# Mutations in a minibinder against TusC

The target is the sulfurtransferase complex subunit TusC from Gammaproteobacteria.

Target sequence: MDNQTQTKKQSISLIARRAPYGSGAARQTLDIAFAAAVFERPLNYIFLGDGVYQLLSKQAPEAIKNKPHGAALETLELYGIDEVYVHRNSLLQRALSEDELVCKVTLIDDCTLKELVAESIHVINL

Starting binder sequence: MTPFEEAGQIMILLMPNPVDEGVLRRGRAYLRFIKENYGAPQAEFDRAMAEFEAEYERRLEAQNQ

Structure prediction before any mutation:
């Protein structure tokens, strides 16, 4: 029925692919994630490419004059954002492991990434 | 487009269907919050708020037909 279809088609995929600090894109994607939570929209928060650096636990935010980006990401679960995905090859290409990330994530391959995007009503790629 | 203006437009994109008073209240509160975070000029904020409220009213009217 329409409820199930509308729920699936209302999913938002947010692709965070820029490194933290040094540009506004990482912060903008975080603000979008919280906006989706404000409206209780289902969100797939996907980190890929250099975006995986946003999730590192050892950041030096004071050097950039921004709020600690990693600490803000640690609060995602409190706001009901628990669909956090990390592209496995992006970690491997950067010699990073899941253990270095600030929050619980689901590792995904290219196939799963395509499936998540295909089921989303909006794809925001920053 | 400024980062604040873009955030405001994305909020309108993210507004759910159906809408209710809770959507309006939460959207207004969040716009006020990000105005402070971005240091947005009052004129930019007033426009973003007006656009958000106009979209809310459009959806409310459509869903009550």

Every structure and outcome here is computed, and none is measured.

## Design 1: F52D

Binder F52, in helix 3, rests against target F39 and is replaced by aspartate. Which bin does F52D belong in: stronger binder, weaker binder, or no change?

Prediction: Weaker binder. The variant cannot be placed reliably on the target, so its contacts are unknown. A short, charged side chain is probably a poor partner for an aromatic ring. The starting design stays.

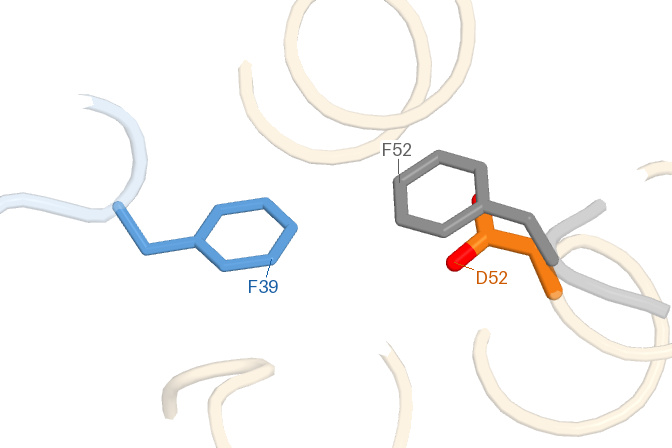
F52D beside target F39, with the old side chain in gray, the new one in orange and the target residue in blue. Here and below, any dashes link polar atoms that lie close in one sampled model; the discussion ignores those that don't recur across predictions.

## Design 2: F52M

The same binder ring, which touches target F39, becomes a flexible, nonpolar methionine. Does F52M impair binding to the target?

Prediction: Yes, modelled binding is impaired. Again no dependable complex emerges. Nonpolar character alone seems insufficient here, and the shape of phenylalanine may matter. F52 is kept.

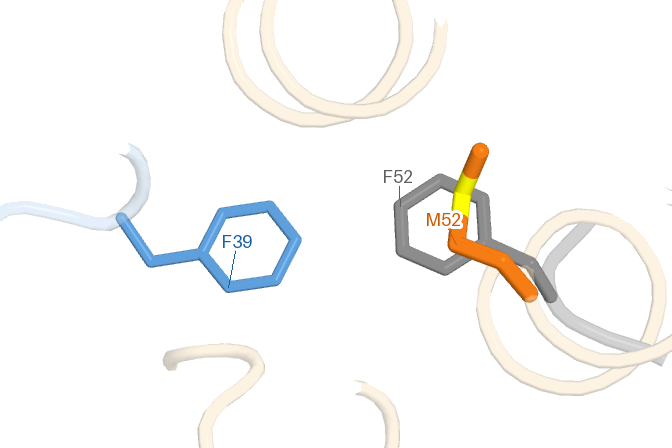
F52M beside target F39.

## Design 3: M11L

Binder M11, in helix 1, also lies against target F39. Does M11L confer improved recognition of the target?

Prediction: No, recognition is expected to worsen. The binder's placement is uncertain, but shorter, branched leucine may fail to reach the ring as methionine does. The starting design remains the best design so far.

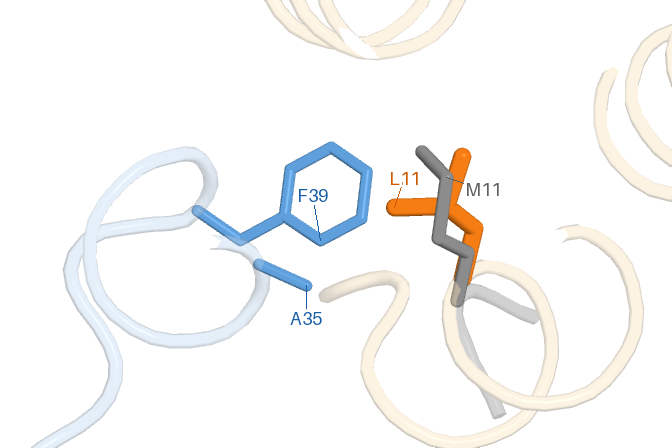
M11L with target A35 and F39.

## Design 4: P16L

Binder P16 sits in the loop after helix 1 and contacts target F39. Does P16L cost us anything in binding?

Prediction: Yes, a great deal of predicted binding is lost. There is no trustworthy arrangement to inspect. Proline restricts the backbone, so it may hold the loop in a shape that leucine cannot maintain. P16 stays.

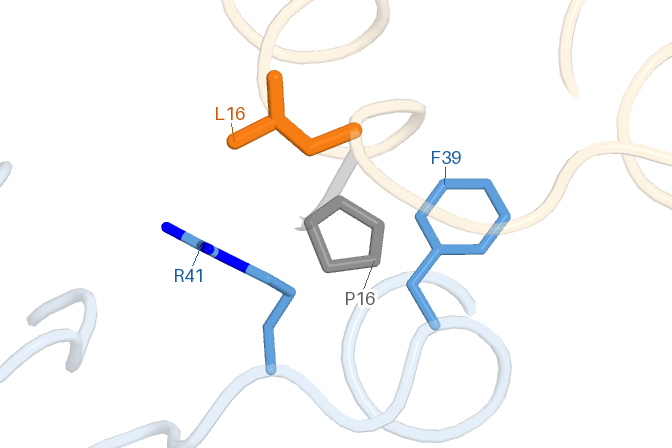
P16L with target F39 and R41.

## Design 5: G27I

Binder G27, in helix 2, only grazes target F39, and isoleucine adds a nonpolar side chain there. Is the G27I variant a poorer binder than the best design so far?

Prediction: Yes, it is modelled as a far poorer binder. Its position on the target is unresolved. Glycine may leave room that the target's ring needs, and it is retained.

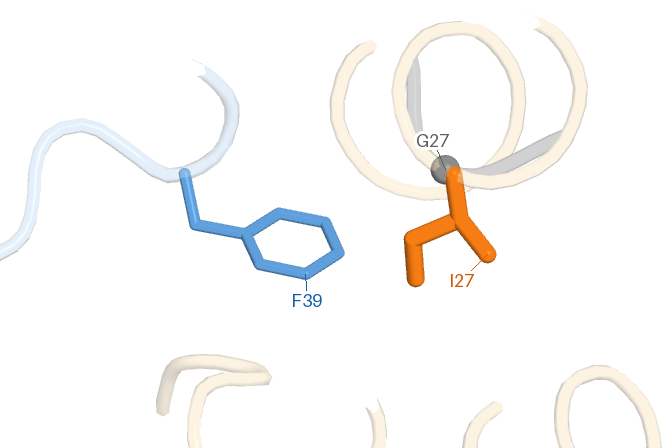
G27I laid onto the earlier design's pose, with target F39.

## Design 6: N37R

Binder N37, in helix 2, makes only faint contact with target R27 and K67. Arginine is longer and positively charged. Would N37R hurt the binder's grip on the target?

Prediction: No, it is expected to improve it. Binder R37 lies against target R27 and D31 and forms a salt bridge with D31. That attraction apparently outweighs having the positive charge of R27 nearby. Elsewhere, binder I10 gains contact with target I124, while binder Y30 loses target F34. N37R is carried forward.

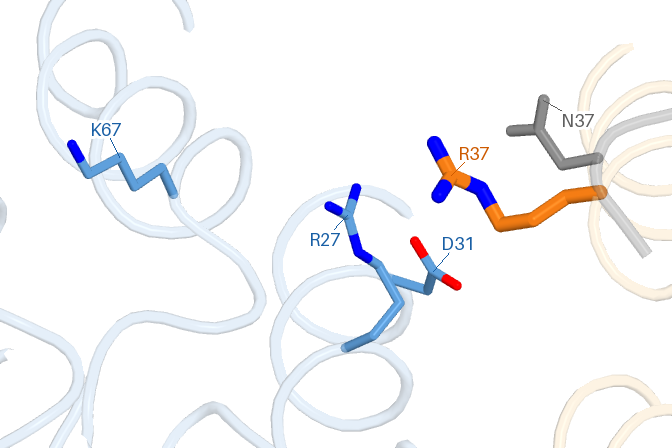
N37R with target R27, D31 and K67.

## Design 7: F52W

With N37R in place, binder F52 trades its ring against target F39 for the larger one of tryptophan. Is F52W a stronger binder, a weaker binder, or no change?

Prediction: Weaker binder. W52 still meets target F39, and binder L13 gains a backbone hydrogen bond to target R41, so the contacts do not explain the decline. Together with aspartate and methionine, this suggests that the site suits phenylalanine's particular size and shape. F52W is dropped.

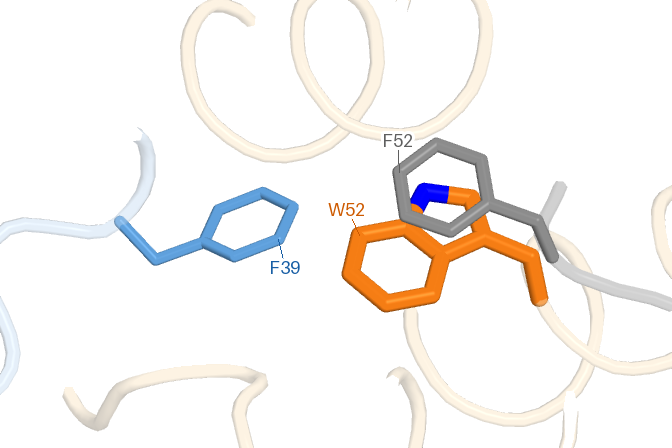
F52W beside target F39.

## Design 8: G27I

Isoleucine now replaces G27, which just brushes target F39, in the binder carrying N37R. Does G27I impair binding in this setting?

Prediction: Yes, computed binding is severely impaired. I27 presses against target F39, but binder V23 loses that ring, binder I10 loses target I124, and binder P3 loses its backbone hydrogen bond to target Q28. Binder P3 now touches target R27, binder E6 forms a salt bridge with it, and binder A7 meets target D31. These scattered changes suggest that the added bulk shifts the whole binder. G27 stays.

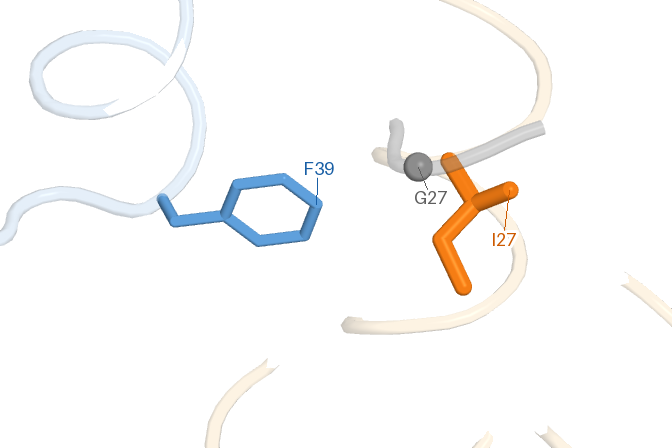
G27I beside target F39.

## Design 9: A7M

Binder A7, in helix 1, scarcely reaches target Q28, and methionine lengthens the side chain. Does A7M confer improved recognition of the target?

Prediction: Yes, modelled recognition improves greatly. M7 lies along target Q28, D31 and I32, probably covering a stretch of helix that alanine leaves open. Binder L13 gains target I124, and two contacts seen in the starting design return: binder L14 with target F39, and binder Y30 with target F34. A7M/N37R becomes the best design so far.

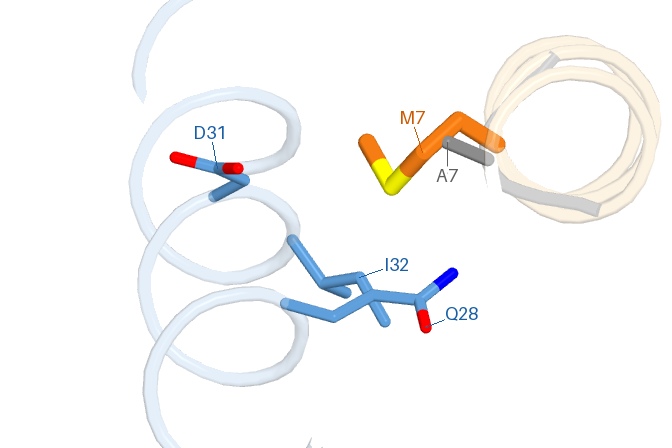
A7M with target Q28, D31 and I32.

## Design 10: M7Y

Binder M7, which spans target Q28, D31 and I32, becomes an aromatic tyrosine. Does M7Y cost us anything in binding?

Prediction: Yes, the expected loss is large. Y7 keeps target D31 and I32 but gives up Q28, and the backbone hydrogen bond from binder P3 to Q28 disappears too. Alanine seems too small for this position and tyrosine too broad and rigid, whereas methionine can bend to fit. M7 is kept.

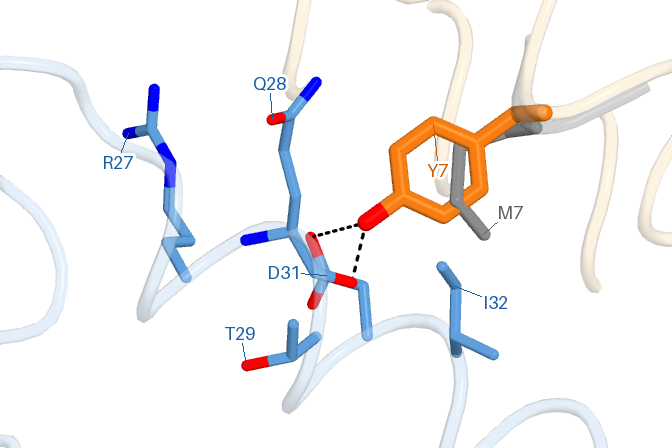
M7Y with target R27, Q28, T29, D31 and I32.

## Design 11: N64Q

Binder N64, near the end of helix 3, has no lasting contact with the target. Is the N64Q variant a poorer binder than the best design so far?

Prediction: No, it is modelled as a roughly equivalent binder. Q64 also makes no consistent contact, so lengthening this amide probably matters little to the interface. The mutation is not carried forward.

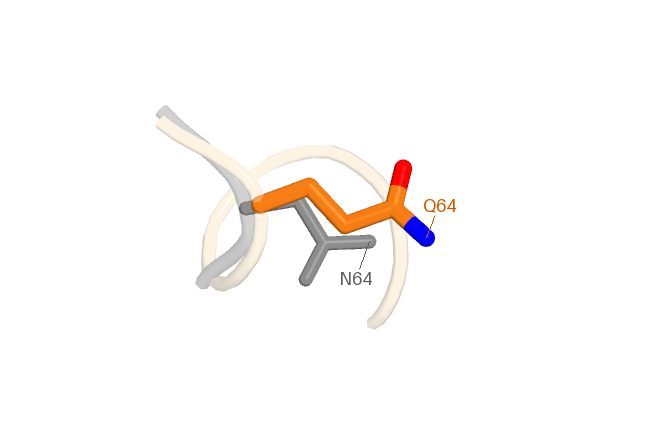
N64Q, with no target residue near enough to draw.

## Design 12: L14K

Binder L14, in helix 1, nestles among target I12, A35, A36 and F39, and its backbone forms a hydrogen bond to target R41. Would L14K hurt the binder's grip?

Prediction: Yes, it is expected to weaken binding sharply. No reliable bound structure results. Lysine would bring a positive charge into a nonpolar patch next to target R41, a likely source of the penalty. L14 stays.

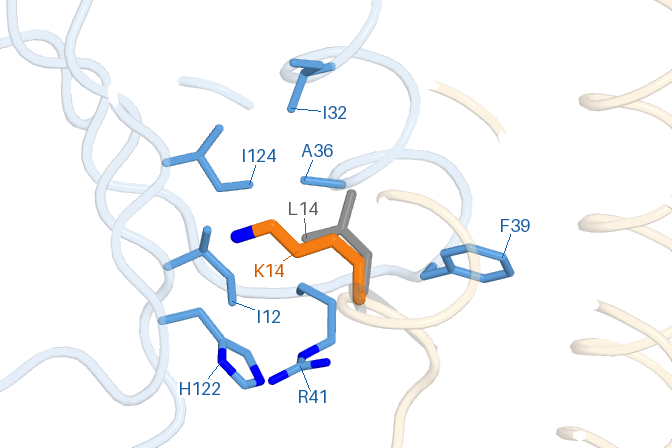
L14K laid onto the earlier design's pose, with target I12, I32, A36, F39, R41, H122 and I124.

## Design 13: A43E

Binder A43, in helix 3, does not regularly touch the target, and glutamate adds a negative charge. Where does A43E sort: stronger binder, weaker binder, or no change?

Prediction: No appreciable change. E43 finds no stable partner on the target, and its charge presumably stays in water. The best design so far keeps A43.

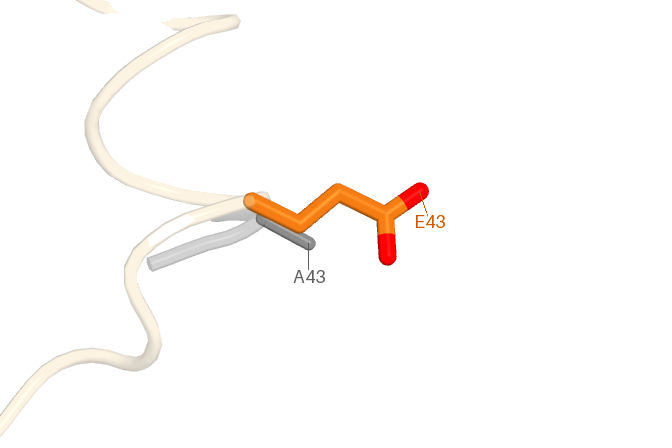
A43E, with no target residue close enough to show.

## Design 14: R26L

Binder R26, in helix 2, donates a hydrogen bond to the backbone of target V38. Does R26L impair binding?

Prediction: No, computed binding is left essentially intact. L26 cannot make that hydrogen bond but leans against target V38 instead. The nonpolar contact may compensate, or the original bond may contribute little. R26L is not adopted.

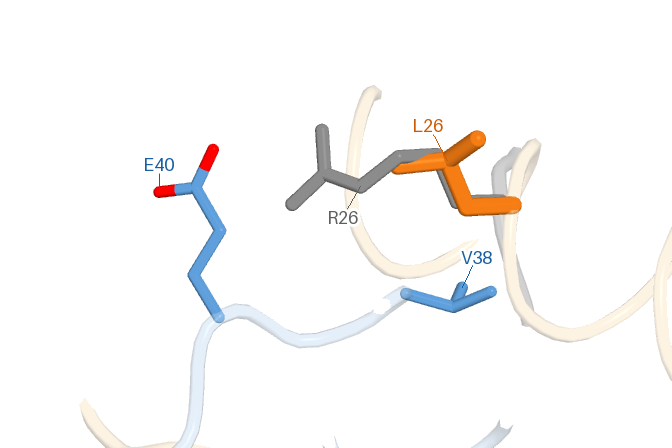
R26L with target V38 and E40.

## Design 15: L14W

Tryptophan replaces binder L14, which contacts target I12, A35, A36 and F39 and bonds through its backbone to target R41. Does L14W confer improved recognition?

Prediction: No, modelled recognition is far worse. W14 keeps target I12, A35, A36 and the R41 bond, and it adds I32 and I124, but it loses F39. Binder M7 loses target Q28, binder L13 loses target I124, and binder R59 approaches the like charge of target R41. The large ring probably displaces its neighbours. Read alongside lysine, it suggests a need for both nonpolar character and moderate size. L14 is retained.

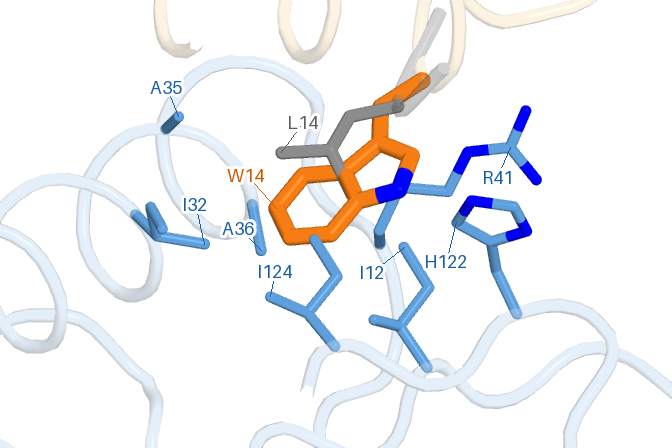
L14W with target I12, I32, A35, A36, R41, H122 and I124.

## Design 16: V23T

Binder V23, in helix 2, touches target F39, and threonine swaps one of its methyl groups for a hydroxyl. Does V23T cost us anything in binding?

Prediction: No real cost, as predicted binding holds. T23 still contacts target F39, probably because it shares valine's branched shape. With no clear gain, V23 stays.

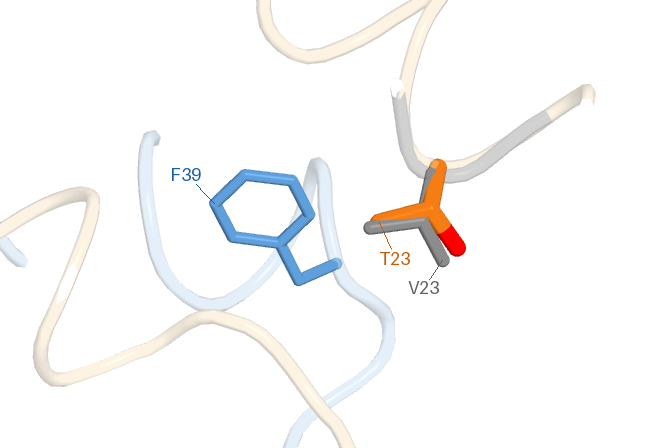
V23T beside target F39.

## Design 17: Y30W

Binder Y30, in helix 2, covers target F34, A35 and V38 and forms a hydrogen bond to the backbone of target D31. Is the Y30W variant a poorer binder than the best design so far?

Prediction: No, it is expected to bind about equally well. W30 loses the hydrogen bond but lies against target D31, F34, A35 and V38. This surface seems open enough for a larger ring. Y30 is kept.

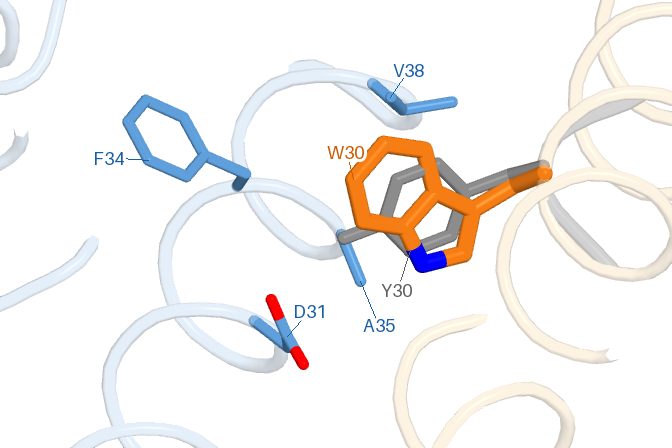
Y30W with target D31, F34, A35 and V38.

## Design 18: Y30H

A smaller ring, histidine, replaces binder Y30, with its contacts to target F34, A35 and V38 and its bond to the D31 backbone. Would Y30H hurt the binder's grip?

Prediction: No, modelled binding should hold steady. H30 keeps target F34, A35 and V38 without the hydrogen bond, and binder R26 settles against V38. Since tryptophan also does without that bond, ring contact may be what matters most here. Y30H is not carried forward.

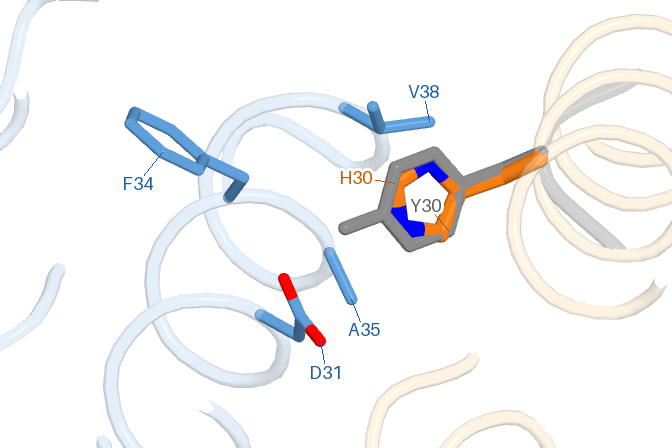
Y30H with target D31, F34, A35 and V38.

## A7M/N37R and what TusC wants from a binder

The best design overall is A7M/N37R. It has a confidently modelled interface and is predicted to be far better than the start.

Final binder sequence: MTPFEEMGQIMILLMPNPVDEGVLRRGRAYLRFIKERYGAPQAEFDRAMAEFEAEYERRLEAQNQ

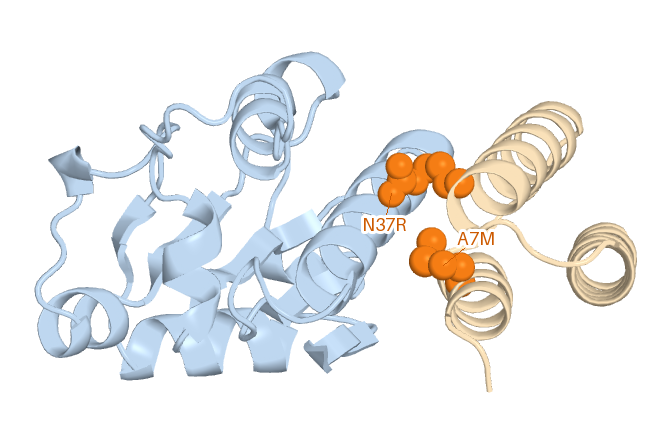
The whole final complex, with the target in pale blue, the binder in pale orange and the A7M/N37R side chains as orange spheres.

The predictions favor a close-fitting nonpolar cradle for target F39, built from binder M11, L14, P16, V23 and F52. They prefer methionine at 11, proline at 16 and phenylalanine at 52 to the alternatives tried, with glycine at 27 apparently leaving room for the ring. Binder L14 also meets target I12, A35 and A36, where a medium-sized nonpolar side chain fares best.

Around target Q28, D31 and I32, they favor a long, flexible methionine at binder position 7 and an arginine at 37 to pair with D31. Binder E6 and Y38 supply hydrogen bonds to target Q28 and D31 respectively, binder I10 meets target I32, and binder L13 meets target H122 and I124, though no mutation tests these roles.

Other binder positions are more forgiving in the predictions: 23 accepts threonine, 26 accepts leucine, and 30 accepts a larger or smaller aromatic ring. The mutations at 43 and 64, outside the interface, make little difference. The changes to avoid, by these predictions, are charge at 14 or 52, oversized rings at 7, 14 or 52, and added bulk at 27, even where a larger side chain makes new contacts of its own.